# Side-chain swaps in an antibody Fv against a bacterial Toprim domain protein

An aspartate in a loop, with a glutamate next to it, marks the site studied on this bacterial Toprim domain-containing protein. Around it lie acidic helical residues, a proline–histidine loop and several arginines. All structures and binding effects were computed from models of the interface, and none was measured.

Target: MDGERIVIVEGITDKRKIKKILAEDIEIICTHGTLGIERMEELILDYNLDERRVYILVDEDDSGYKLRKQLTAELPHAVHIYIDKAFREVAATPEPELARALLNRHFKVKSIYLI

Starting Fv: VH: EVQLVQSGAEVKKPGASVKVSCKASGYTIIDYNIYWVRQAPGQGLEWIGEIKPADSKTNFNEKFKSRATLTVDTSTSTAYLELSSLRSEDTAVYYCARNRTLSYWGQGTLVTVSS VL: DIQMTQSPSSLSASVGDRVTITCKASQNVRFRVAWFQQKPGKAPKGLIRSASILRSGVPSRFSGSGSGTDFTLTISSLQPEDFATYYCQQWLYYPMTFGQGTKVEIK

Co-folded model of the target and the binder:
Amino acid sequence: MDGERIVIVEGITDKRKIKKILAEDIEIICTHGTLGIERMEELILDYNLDERRVYILVDEDDSGYKLRKQLTAELPHAVHIYIDKAFREVAATPEPELARALLNRHFKVKSIYLI
Amino acid sequence: EVQLVQSGAEVKKPGASVKVSCKASGYTIIDYNIYWVRQAPGQGLEWIGEIKPADSKTNFNEKFKSRATLTVDTSTSTAYLELSSLRSEDTAVYYCARNRTLSYWGQGTLVTVSS
Amino acid sequence: DIQMTQSPSSLSASVGDRVTITCKASQNVRFRVAWFQQKPGKAPKGLIRSASILRSGVPSRFSGSGSGTDFTLTISSLQPEDFATYYCQQWLYYPMTFGQGTKVEIK
């Protein structure tokens, strides 16, 4: 269905962590790092990203910065989710902190992570 | 079924303001961006701006940035365009639409600016 | 701003004719072009997204092609209900911009 929410993360570890925290079924896709232009366009078409509500949740390190910049250029309608820079990586962010970041973007999160 | 229902026609004098509403139904308004487009009589389409309800950020056509305000009331599922300092050239049908490719359109609101 | 230039501005054609409308972007917009149909007094209706993808419920006689800067909307066999004004739109860069429109009249 056009318009369903989707989250873009860097890797499988990030995806697993976010799925553990969410109290709802959200499609999450992994880029596995930065993408060449052809693969970026394939991703956009395959997942219908131009019609969907896209959230970008990537690391706060050099690779995450590059990927966020690339995704922003291709998907300027996307909404950005930031982790605390002190943790650097989504996978290294404590579950309560990551849950708060998701909650601030109106995702449903499991209550055990809010305390 | 997705529907965008706009407020009724308005007649304004130069220098006044107008506020057009766009009530969304059939989906959760916070999940999708709302776009505003206008069409002067007998003319083409002109993009005004975009609001992202999830984080309240906006993007504007520079032509309107100083005079346009976009808001969303999530409790009533209603988006608003306010255009101030109206001039005769602001006479147009104003549309709200959903998604970057403008997949769903409101019925339009005629705003007439005349002395 | 990216200029979208449509050709022709208007045309007359008979039922059954093949109609081609072109849209040229002033900069590379990749596949990020949509096409709309608008009938008098109505809101525009989406026909094509991402240059060539037909939207649900749109007759298969409509097709789109192109990438980069040159885009085409084709109506393979014009029908009476196809008289309207057609617009292209780029949606890659802000501000989003539209072509000036092409009015299609049925003889």

Residues are numbered sequentially along each chain. Each variant was compared with the working design, the best up to that point.

## 1. Heavy-chain R100Y

R100Y, in CDR-H3, ranked lower. The arginine had rested against target Pro76 and His77. The tyrosine variant could not be placed reliably, so its contacts offered no explanation.

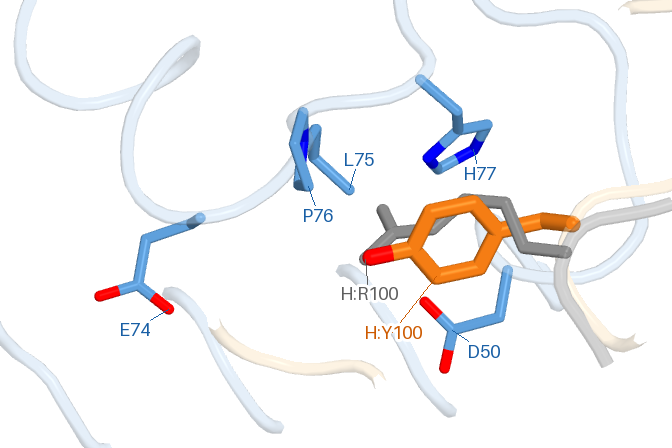
Heavy-chain R100Y near target Asp50, Pro76 and His77, with the old side chain gray, the new one orange and target residues blue. Only one of the repeated predictions is pictured each time, with dashes for its possible hydrogen bonds; the description keeps to bonds found in a majority of the models.

## 2. Heavy-chain A54G

A54G, in CDR-H2, left the ranking about level and was not kept. Alanine had touched target Val79 and hydrogen-bonded through its backbone to target His106. Glycine held no lasting contact, suggesting that those interactions contributed little.

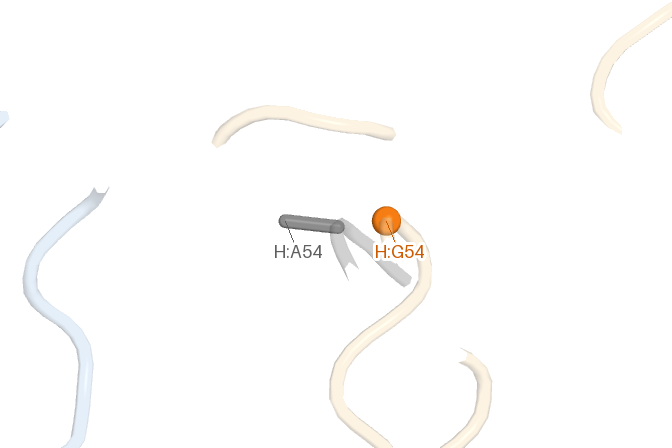
Heavy-chain A54G, with the old binder laid onto the new pose and no target residue close enough to draw.

## 3. Light-chain R32W

R32W, in CDR-L1, was predicted to destabilize the complex. The arginine had lain against target Ile44, formed salt bridges with Asp50 and Glu74, and hydrogen-bonded to the Glu74 backbone. The variant's pose was uncertain, but a neutral indole cannot replace those charge pairs.

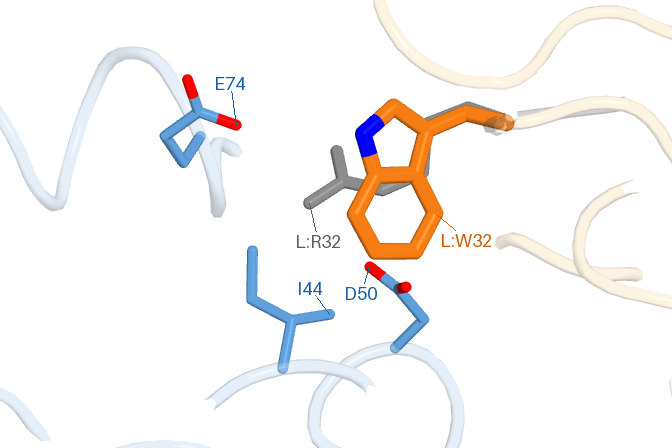
Light-chain R32W laid onto the earlier pose, beside target Ile44, Asp50 and Glu74.

## 4. Heavy-chain A54E

A54E gave a predicted gain and entered the working design. Glutamate kept alanine's contact with target Val79 and, in place of the backbone bond to His106, formed a salt bridge with target Arg105. Its reach and charge probably explained the benefit. Elsewhere, heavy-chain Arg100 gained a salt bridge with target Asp50, while heavy-chain Asn33 lost its hydrogen bond to target Arg53.

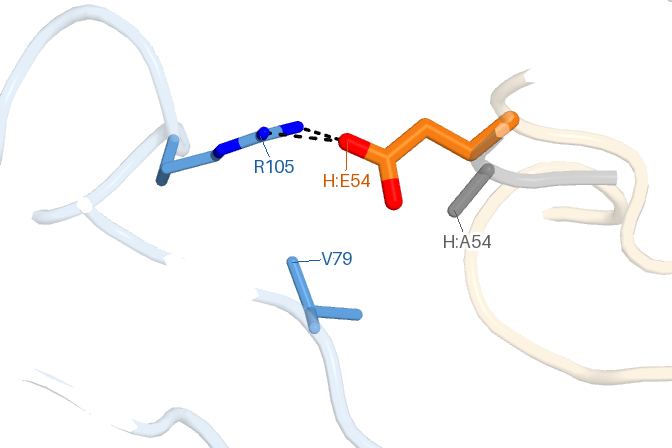
Heavy-chain A54E beside target Val79 and Arg105, with the old binder laid onto the new pose.

## 5. Heavy-chain R100F

R100F produced a large predicted loss. Arginine now paired with target Asp50, hydrogen-bonded to the Glu74 backbone and touched Pro76. No dependable pose emerged for phenylalanine, whose ring could supply neither polar interaction.

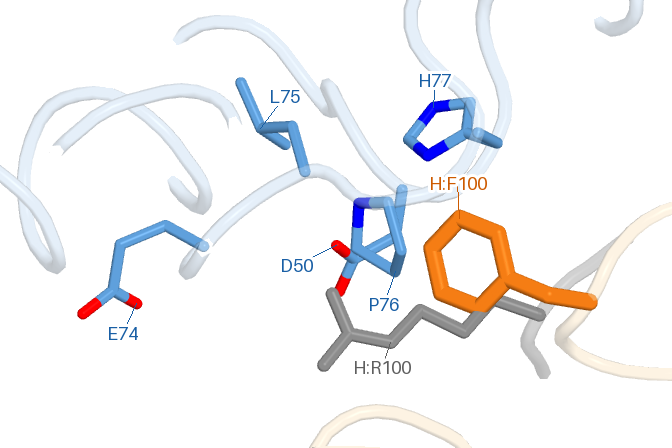
Heavy-chain R100F near target Asp50, Glu74 and Pro76.

## 6. Heavy-chain N33D

N33D, in CDR-H1, was predicted to stabilize the complex greatly and was carried forward. Asparagine had only grazed target His77, whereas aspartate formed a salt bridge with target Arg53. The two side chains are nearly the same size, so charge was the likely cause. Nearby, heavy-chain Ile30 and Asp31 regained contact with target His106 and Arg5, respectively.

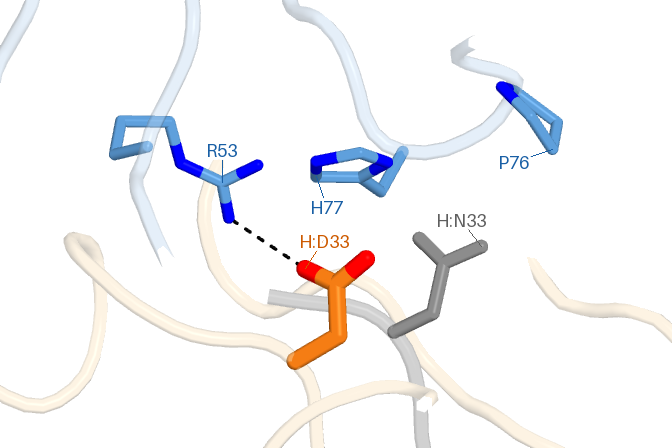
Heavy-chain N33D near target Arg53, Pro76 and His77.

## 7. Heavy-chain R100F with Asp33 present

On the updated working design, R100F ranked far lower. Phenylalanine preserved the packing against target Pro76 and His77 but gave up the Asp50 salt bridge and the bond to the Glu74 backbone. Packing alone appeared insufficient here.

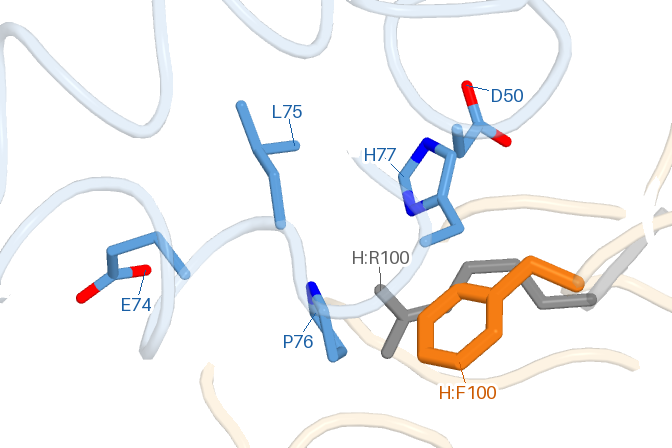
Heavy-chain R100F beside target Asp50, Glu74, Pro76 and His77.

## 8. Heavy-chain R100Y with Asp33 present

In the same background, R100Y was expected to hurt. Tyrosine lay against target Asp50, Pro76 and His77 without either of arginine's polar links, and heavy-chain Lys52 came close to the like-charged target Arg53. Together, the swaps at position 100 suggested a preference for positive charge near the target's acidic residues.

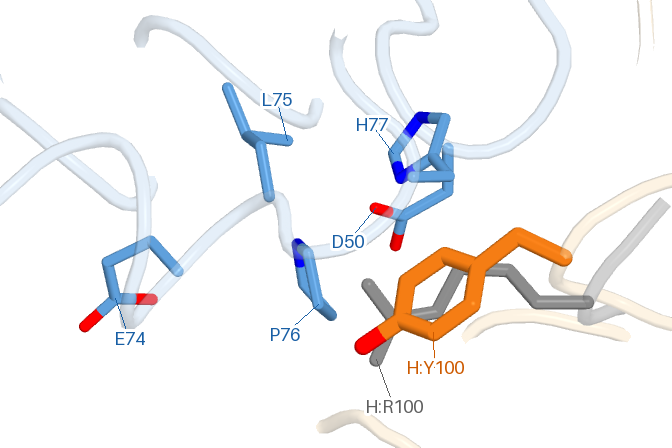
Heavy-chain R100Y beside target Asp50, Glu74, Pro76 and His77.

## 9. Light-chain R49P

The framework swap R49P was predicted to destabilize the complex severely. Arginine's hydrogen bond to target Asn48 gave way to simple contact between proline and target Glu51, and several heavy-chain contacts disappeared. Proline removes a positive charge and constrains the backbone, and either change may have contributed.

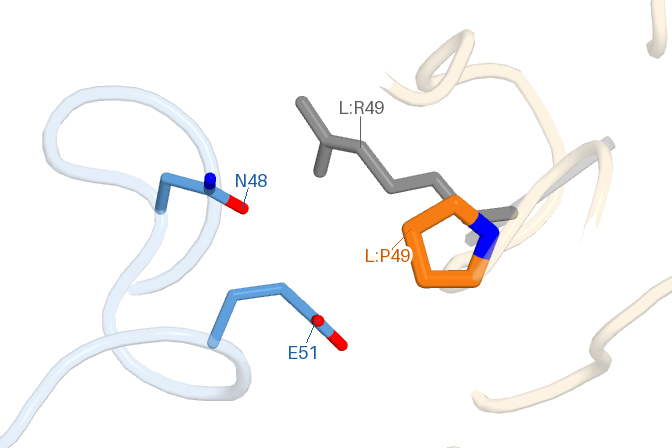
Light-chain R49P near target Asn48 and Glu51.

## 10. Heavy-chain Y35N

Y35N, in CDR-H1, made little predicted difference and was set aside. Tyrosine had merely brushed target His77, and asparagine made no persistent contact, consistent with a peripheral position.

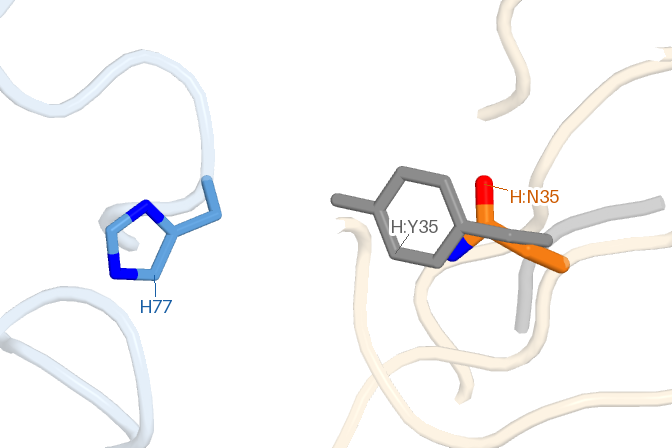
Heavy-chain Y35N near target His77.

## 11. Light-chain R32H

R32H brought a predicted loss. Histidine scarcely reached target Asp50, forfeiting arginine's salt bridges to Asp50 and Glu74, its backbone bond to Glu74 and its packing against Ile44. Like tryptophan, this mostly neutral ring seemed a poor substitute for a long cation spanning two carboxylates.

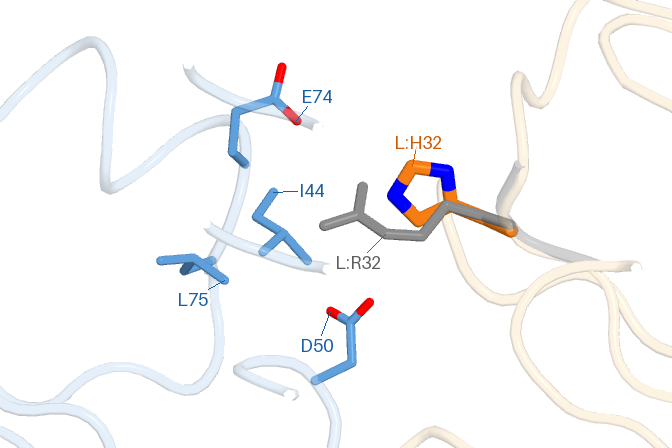
Light-chain R32H near target Ile44, Asp50 and Glu74.

## 12. Heavy-chain D33H

D33H was expected to hurt substantially. Histidine settled against target His77, and aspartate's salt bridge to target Arg53 was lost. Heavy-chain Glu54 paired with Arg53 instead, apparently without compensating. As with asparagine, the comparison pointed to the value of negative charge at position 33.

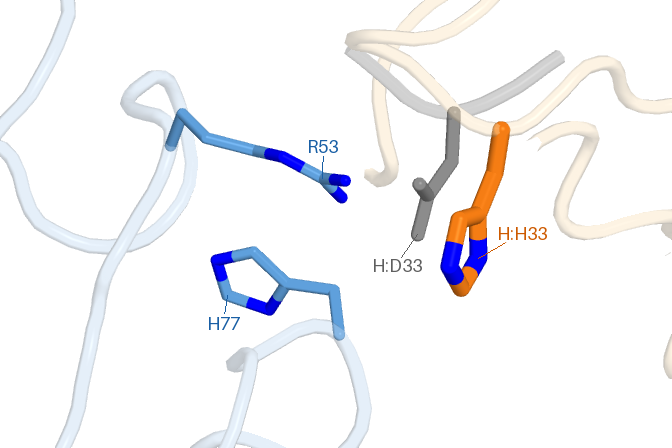
Heavy-chain D33H beside target Arg53 and His77.

## 13. Light-chain W91Y

W91Y, in CDR-L3, ranked higher and joined the working design. Tryptophan had both touched and hydrogen-bonded to target Asp50, while tyrosine kept only the packing. The smaller ring may have fitted more easily, but the contacts did not account for the gain.

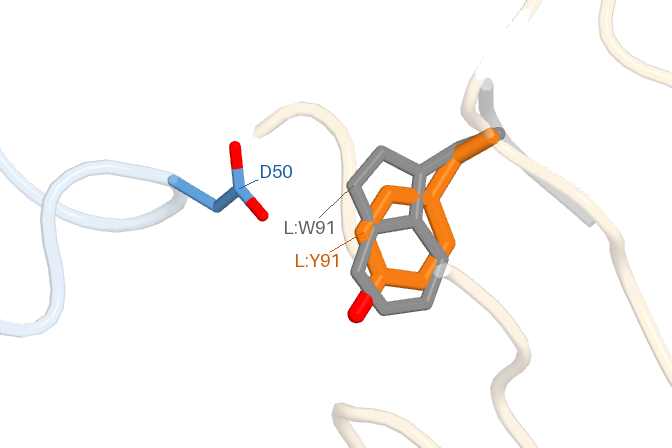
Light-chain W91Y beside target Asp50.

## 14. Light-chain F31W

F31W, in CDR-L1, ranked about the same and was not adopted. Both rings covered target Glu41, Ile44 and Leu45, so the larger one found no new partner. Neighboring light-chain Arg30 lost its packing against target Ile37 and Glu41, while other contacts appeared elsewhere.

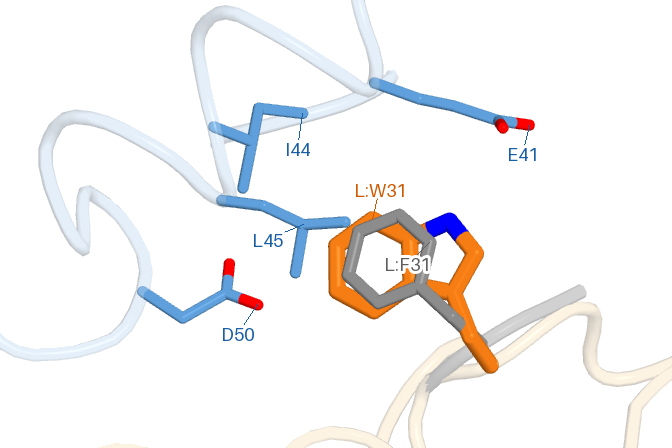
Light-chain F31W beside target Glu41, Ile44 and Leu45.

## 15. Heavy-chain N99G

N99G, in CDR-H3, was predicted to be roughly neutral, and asparagine was retained. It had leaned on target Glu51, whereas glycine made no steady contact. That packing seemed dispensable, or was offset by shifts nearby.

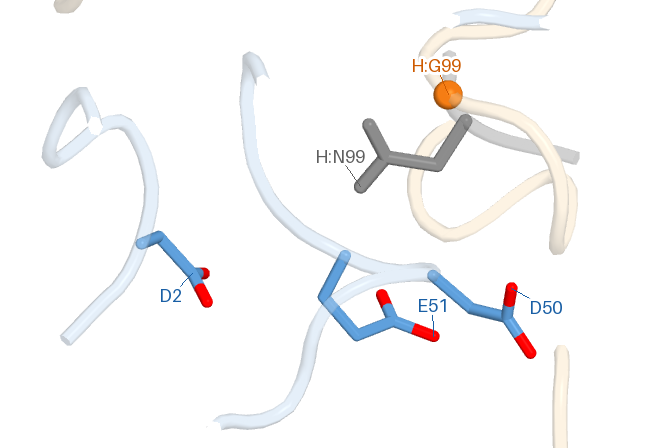
Heavy-chain N99G near target Asp2, Asp50 and Glu51.

## 16. Heavy-chain Y32V

Y32V, in CDR-H1, gave neither a clear predicted gain nor a loss and was not kept. Tyrosine had skimmed target Glu4, Glu51 and Arg53, while valine touched target Gly3. Neither appeared to anchor the interface.

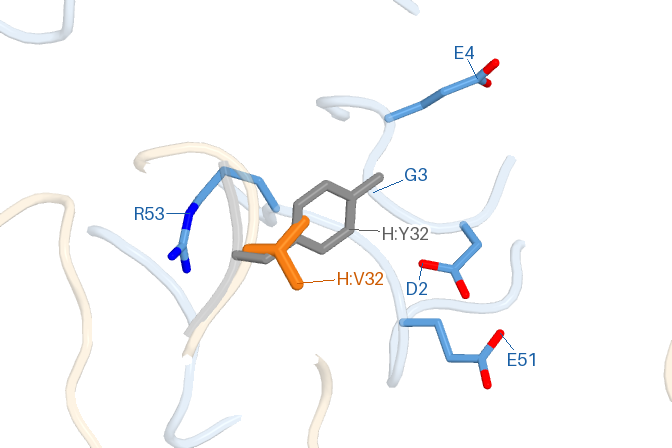
Heavy-chain Y32V near target Gly3, Glu4, Glu51 and Arg53.

## The final design and the target's preferences

The best design, variant 13, combined heavy-chain N33D/A54E with light-chain W91Y. It ranked far higher than the starting Fv, and its interface was modelled with confidence.

Final Fv: VH: EVQLVQSGAEVKKPGASVKVSCKASGYTIIDYDIYWVRQAPGQGLEWIGEIKPEDSKTNFNEKFKSRATLTVDTSTSTAYLELSSLRSEDTAVYYCARNRTLSYWGQGTLVTVSS VL: DIQMTQSPSSLSASVGDRVTITCKASQNVRFRVAWFQQKPGKAPKGLIRSASILRSGVPSRFSGSGSGTDFTLTISSLQPEDFATYYCQQYLYYPMTFGQGTKVEIK

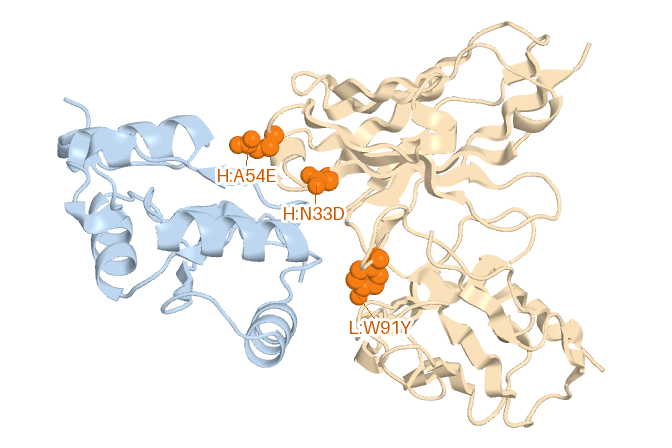
The final complex, with the target pale blue, the binder pale orange and the side chains that differ from the start as orange spheres.

The predictions favored matching charges on both sides of the site. The target's basic side suited a short acid at heavy-chain 33, facing Arg53, and a long acid at heavy-chain 54, reaching Arg105. Its acidic side suited arginine at heavy-chain 100, facing Asp50, and at light-chain 32, bridging Asp50 and Glu74. Light-chain Arg49, which engaged target Asn48 and Glu51 in the final model, was favored over proline. Light-chain Arg30 and Arg55 added salt bridges but were never varied.

Among aromatic residues, tyrosine was preferred to tryptophan at light-chain 91, while phenylalanine and tryptophan served about equally at light-chain 31. Heavy-chain 32, 35 and 99 tolerated the smaller residues tried. The models argued chiefly against replacing the paired charges at heavy-chain 33 and 100 or light-chain 32 with neutral rings, even where packing survived, and against proline at light-chain 49.